The target is the thiol:disulfide interchange protein DsbG from Pseudomonas aeruginosa.

Target sequence: AEELPAPIRMVQEKGARILGSFDAPDGLRGYAAEYQNQGMALYLTPDGKHVLTGHLFDAQGKDLSREPLERLVYAPLAKEMWQKMEQSAWIADGRADAPRVVYLFSDPNCPYCTMFWEQARPWVDAGKVQLRHIMVGIIREDSEAKSAALLASKDPQKALHDHEQAGKASTLKPLAKIPAAVRKQLAGNMELMESMGAAATPAIFYLNAEGRMQQQQGAPQPDQLAEILGPR

Starting binder sequence: MDKNYTYIALAVKAEYEGKEVKVYFFLRLNRNTGEVEELKMFYELKNGKLSEEDLEKSLEKAKEYILSYYRR

Every structure and outcome here was computed, and no affinity was measured.

The first variant was A9->D/Y24->M. Binder A9, on the first strand, lay against target I139 and paired its backbone with T201. Binder Y24, on the second strand, covered target I138, I139 and R140 and hydrogen-bonded to E141. Predicted affinity fell sharply, and no reliable bound arrangement emerged. Burying a carboxylate beside an isoleucine was plausibly costly, though losing the tyrosine ring could also have mattered. The starting design remained the baseline.

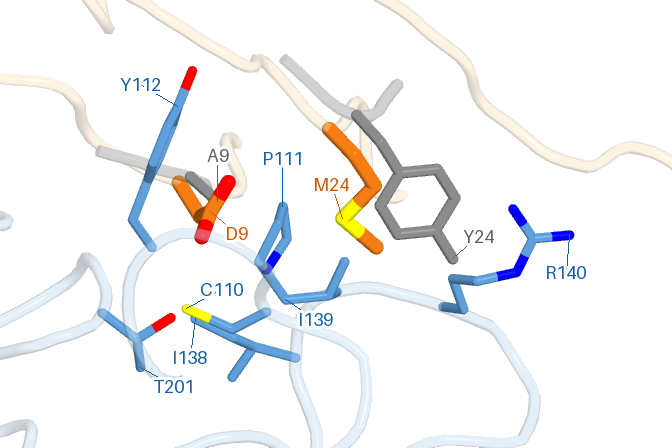
A9->D/Y24->M near target I138, I139, R140 and T201, with old side chains in gray, new ones in orange and target residues in blue. In every panel, a dashed line is a polar contact in that particular model; some don't hold up in repeat predictions, and the text doesn't count them.

In K40->A/Y65->F, the binder's third strand lost a lysine that sat near the like charge of target R140. Binder Y65, on the helix, had touched target A198, A199, A200 and Q217, hydrogen-bonding to Q217 and the A199 and A200 backbone. The calculation strongly disfavored the pair. The binder could not be placed with confidence, so no contacts showed which swap was responsible.

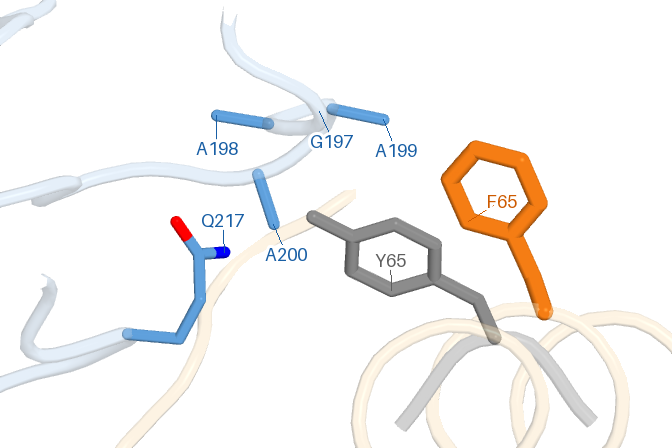
Y65->F beside target G197 to A200 and Q217.

Y5->S/Y7->E replaced two tyrosines on the binder's first strand. Y5 had a backbone hydrogen bond to target Q221, while Y7 rested on target Y112 and paired its backbone with A219. This variant came out behind in the prediction, without a dependable pose. Serine and glutamate suit a strand less well than tyrosine does, so the swaps may have loosened the edge that paired with the target.

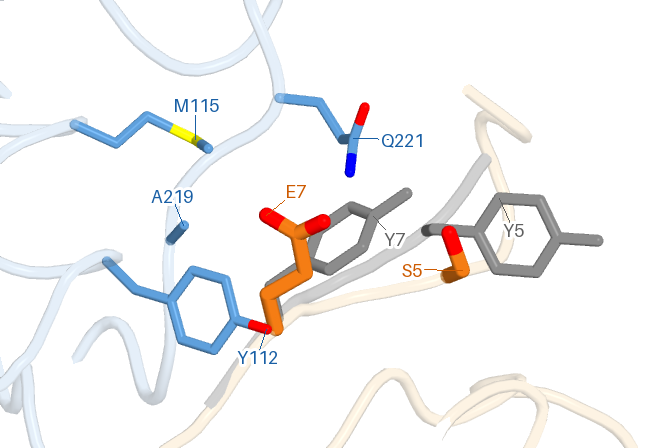
Y5->S/Y7->E with target Y112, M115, A219 and Q221.

Y7->N/R31->Y changed the same neighbor of target Y112, along with a binder loop arginine that touched target Q221, formed a salt bridge with D223 and hydrogen-bonded to Q224. Predicted affinity hardly moved, and the baseline stood. Binder N7 preserved the tyrosine's contacts, while Y31 bonded to target Q216. Position 7 apparently did not need a ring to maintain the backbone pairing.

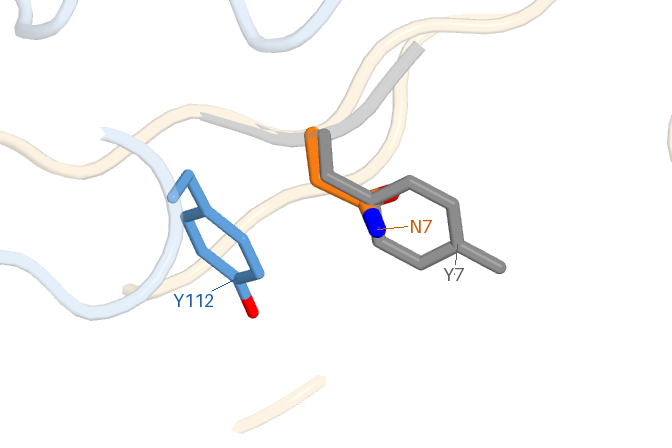
Y7->N next to target Y112.

The single swap Y65->K removed the binder tyrosine that lay over target A198 to A200 and Q217. The calculation rated it about level with the baseline, and it was not kept. K65 touched only target A199, but binder Y69 gained contacts with target G197 and A198. That neighbor may have compensated, and the tyrosine's hydrogen bonds at 65 looked dispensable.

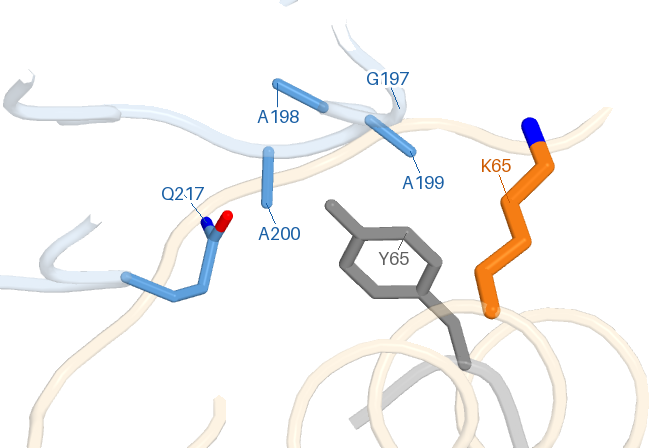
Y65->K facing target G197 to A200 and Q217.

I8->F enlarged a residue on the binder's first strand that sat against target A200 and Q217. It was predicted to improve binding and became the baseline. F8 retained both partners and also reached target G218, while the hydrogen bonds of binder Y65 and Y69 rearranged. Glycine leaves its backbone exposed, and a flat ring probably covered that surface better than a branched side chain.

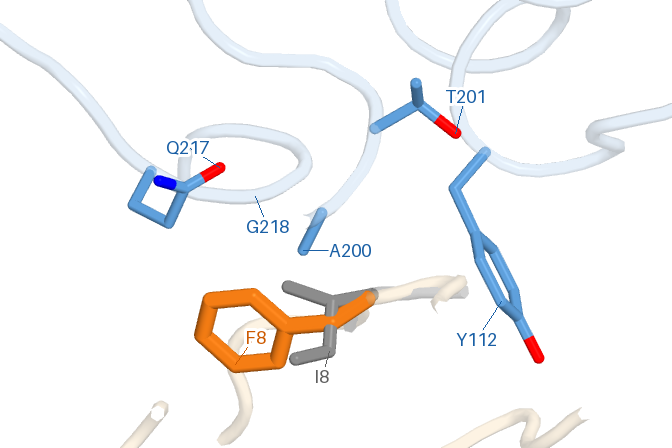
I8->F among target A200, T201, Q217 and G218.

Two residues along the strand, L10->W replaced a binder leucine in contact with target A200. The variant came out far behind in the prediction and gave no trustworthy complex. A likely explanation was that the rigid indole could not fit so close to the paired backbones.

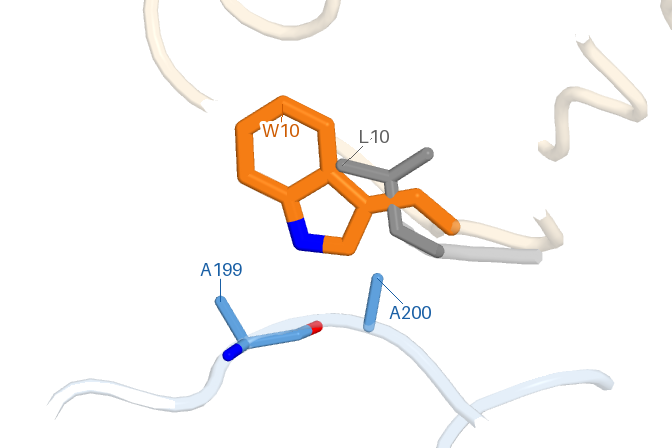
L10->W beside target A199 and A200.

R31->N shortened the binder loop residue that, in this baseline, leaned on target Q221 and formed the salt bridge with D223. Predicted affinity fell slightly. N31 only grazed Q221, and binder Y65 lost some of its contacts with target G197 to A199. Reduced contact in either place could have explained the small cost.

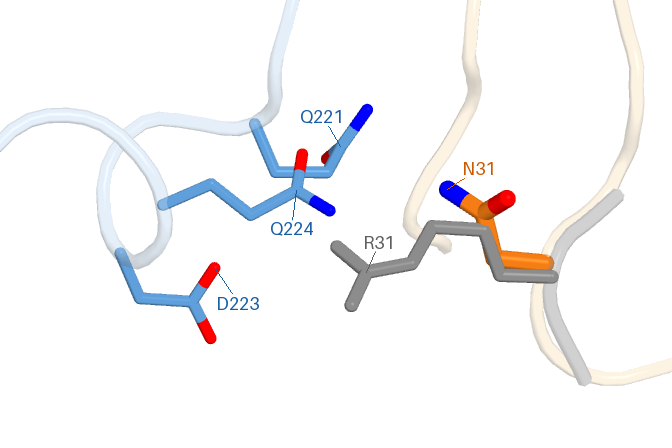
R31->N near target Q221, D223 and Q224.

R31->Y exchanged the same binder arginine, with its contacts to target Q221 and D223, for an aromatic residue. The prediction was essentially unchanged, so arginine stayed. Y31 lay against Q221 without any salt bridge, while binder Y69 gained contacts and F8 lost some. The charge pair seemed to be worth little, as is common where water competes for both partners.

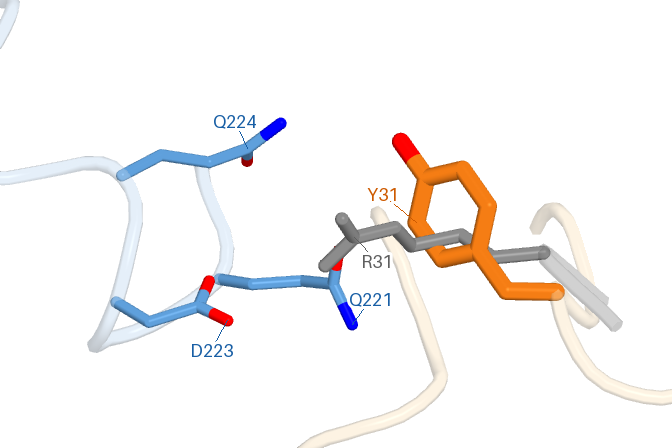
R31->Y with target Q221, D223 and Q224.

Y5->S/A9->V returned to the binder's first strand. Y5 had its backbone bond to target Q221, and A9 was tucked against target C110, Y112 and I139 while pairing with T201. The swaps were predicted to impair binding severely, and no convincing pose remained. Valine's branch may have crowded a space suited to a methyl group, although Y5->S had also appeared in an earlier losing variant and could have shared the blame.

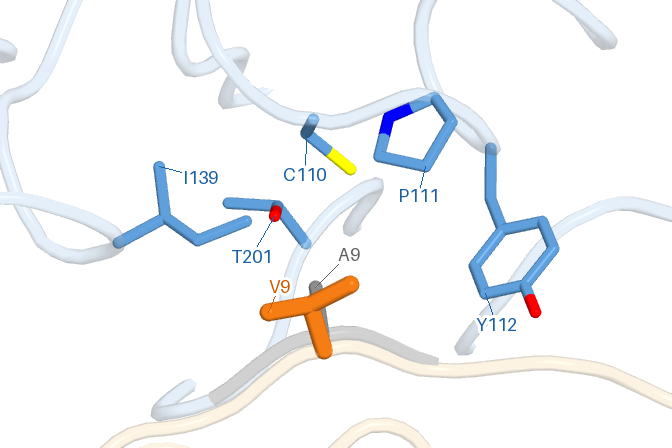
A9->V amid target C110, P111, Y112, I139 and T201.

L10->M/Y65->W altered two binder residues facing the target's run of alanines. L10 touched target A200, while Y65 touched A198 and A199 and hydrogen-bonded to Q217 and the G197 and A199 backbone. The pair came out slightly ahead in the prediction, and both swaps were carried forward. M10 reached target A199 as well as A200, and W65 spread over A198 to A200 and Q217 without hydrogen bonds. Broader nonpolar coverage plausibly suited this patch, and flexible methionine may have fitted at position 10 where tryptophan had not. Neither swap was tested alone.

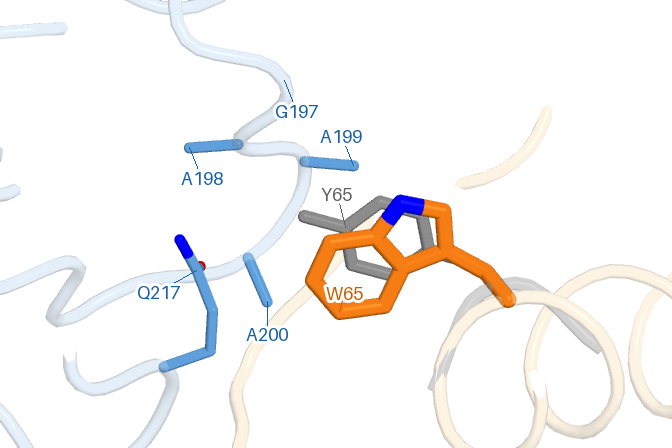
Y65->W over target G197 to A200 and Q217.

W65->Y/Y69->R changed the binder helix, where W65 covered the target alanines and Y69 lay against target Q215 and Q217, bonding to their backbone. The calculation showed no real preference, and the baseline held. Y65 recovered its earlier hydrogen bonds, and R69 bonded to target Q215. The helix seemed able to trade packing for polar contacts at little cost.

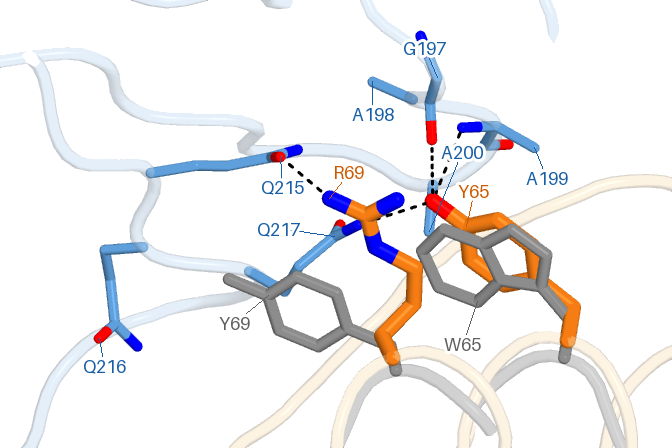
W65->Y/Y69->R alongside target G197 to A200 and Q215 to Q217.

In T6->I/F42->W, the outgoing binder residues were T6 on the first strand, against target G218, and F42 on the third, against target R140. Predicted affinity stayed about where it was, and neither swap was adopted. I6 still touched G218, and W42 added target I139, but binder F26 lost its own contact with I139. The extra bulk may simply have redistributed the packing.

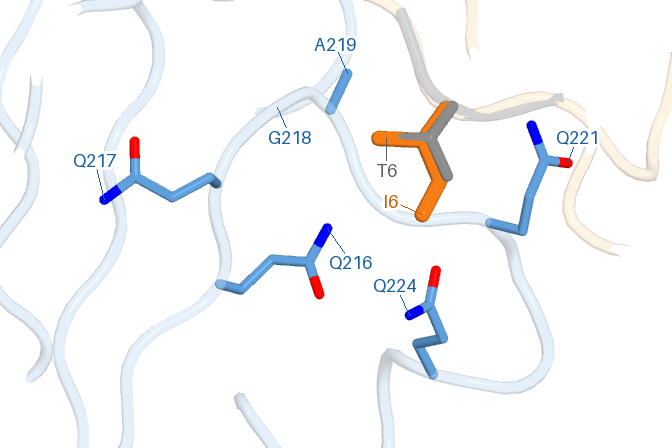
T6->I near target Q216 to A219, Q221 and Q224.

A9->S/M10->L changed adjacent binder residues, with A9 nestled against target C110 and I139 and M10 spanning target A199 and A200. The calculation disfavored this variant. S9 kept alanine's contacts, including the backbone pairing with target T201, whereas L10 no longer reached A199. A hydroxyl in a largely nonpolar niche, the smaller leucine footprint, or both could have caused the decline.

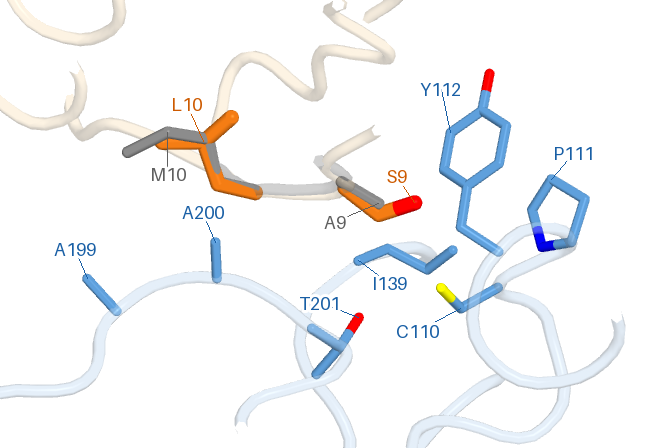
A9->S/M10->L with target C110, I139, A199, A200 and T201.

D2->E/W65->F lengthened a binder loop residue that had no lasting target contact and shrank the ring covering target A198 to A200 and Q217. It finished roughly even in the prediction and was set aside. E2 made a backbone hydrogen bond to target Q221, and F65 touched only A198 and A199. Phenylalanine was tolerable here, which cautioned against blaming it alone for the result of K40->A/Y65->F.

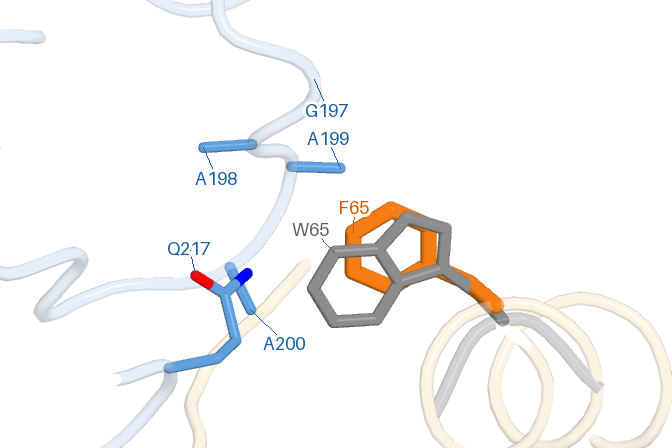
W65->F beside target G197 to A200 and Q217.

Next came R31->S/Y70->H. Binder R31 touched and hydrogen-bonded to target Q221 and paired with D223, while binder Y70, on the helix, bonded to target Q216 and the Q217 backbone. Predicted affinity rose, and both swaps entered the baseline. S31 kept a hydrogen bond to Q221, and H70 had no persistent contact with the target. The contacts, mostly losses, did not explain the gain.

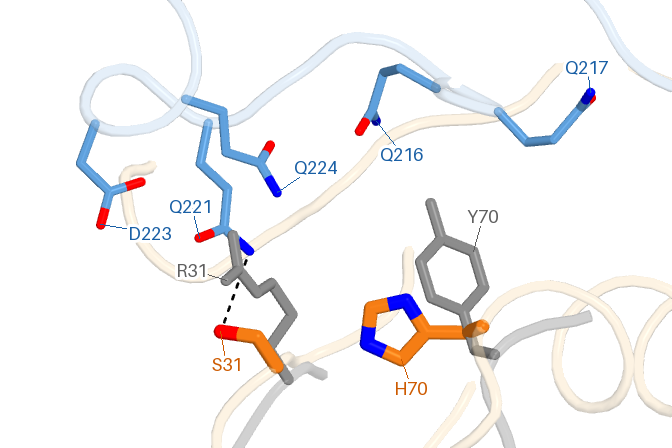
R31->S/Y70->H near target Q216, Q217, Q221, D223 and Q224.

F42->W was then made alone, replacing the binder phenylalanine that rested on target R140. It was predicted to leave binding much the same, so F42 remained. W42 only brushed target I139 and R140, though binder Y24 and E44 picked up contacts with target I138 and E141, respectively. The larger ring appeared to offer no net benefit.

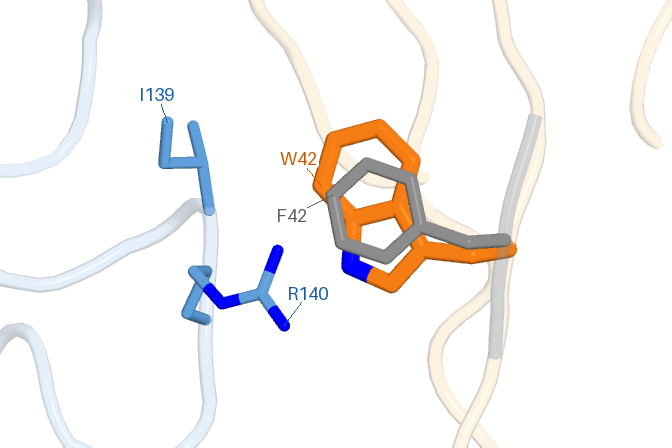
F42->W next to target I139 and R140.

S31->R/F42->W combined that swap beside target R140 with replacement of the binder serine bonded to target Q221. This variant came out behind in the prediction. R31 regained the salt bridge to target D223 and W42 lay on R140, but binder Y24 lost its bond to target E141 and binder F26 lost target I139. Since F42->W alone had been neutral, the result suggested that serine suited position 31 better than arginine in this baseline.

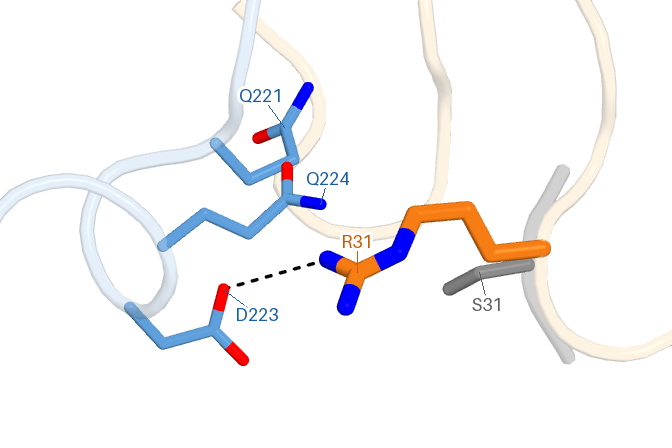
S31->R facing target Q221, D223 and Q224.

D2->W/E44->H replaced two acidic binder loop residues that made only glancing contact with target P222 and E141, respectively. The pair was predicted to impair binding. W2 settled on target M115 and H44 on E141, while binder Y24 again lost its hydrogen bond to E141. The new peripheral contacts may have been worth less than the interaction that disappeared.

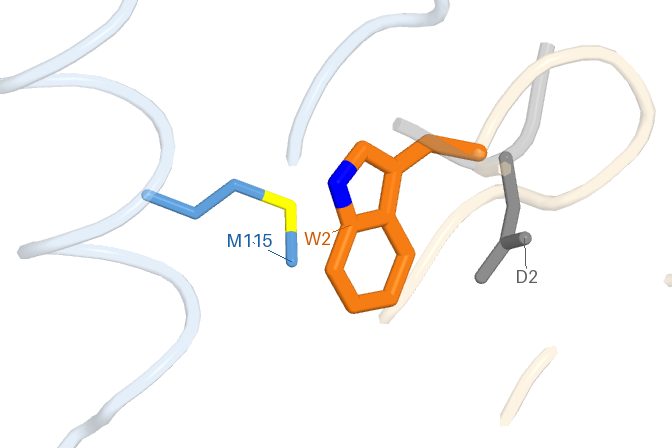
D2->W beside target M115.

The best design overall carried I8->F/L10->M/R31->S/Y65->W/Y70->H. It came out far ahead of the start in the prediction, with moderate confidence in its modelled interface.

Final binder sequence: MDKNYTYFAMAVKAEYEGKEVKVYFFLRLNSNTGEVEELKMFYELKNGKLSEEDLEKSLEKAKEWILSYHRR

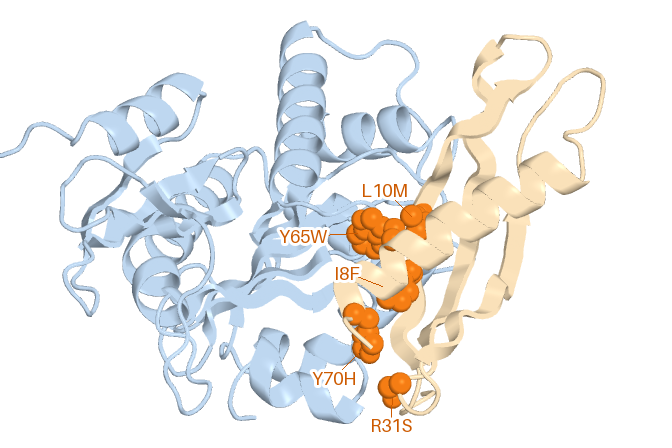
The whole final complex, with the target in pale blue, the binder in pale orange and the side chains that differ from the start as orange spheres.

The predictions favored a binder whose first strand paired with the target backbone, through position 7 to target A219 and position 9 to target T201. Phenylalanine at binder position 8, covering target A200, Q217 and G218, was the only gain shown by a single swap. Alanine at 9 and flexible methionine at 10 completed the preferred strand. Tryptophan at 10 was strongly disfavored, and every variant with a larger residue at 9 fell behind, although each carried a second swap.

Around that strand, the favored design placed binder aromatics Y24, F26 and F42 against target P111, Y112, I139 and R140, and kept the bond from Y24 to target E141. On the binder helix, W65 covered the target alanines and Y69 met target Q215 and Q217, though both positions tolerated alternatives. In the binder loop, the calculation preferred a small serine at 31, in the company of H70, to a salt-bridging arginine. Extra bulk at binder positions 2, 6 and 42 brought no predicted reward, and the variants that removed Y5, Y24 or K40 all did worse, so those residues were safer left alone even though their separate roles remained untested.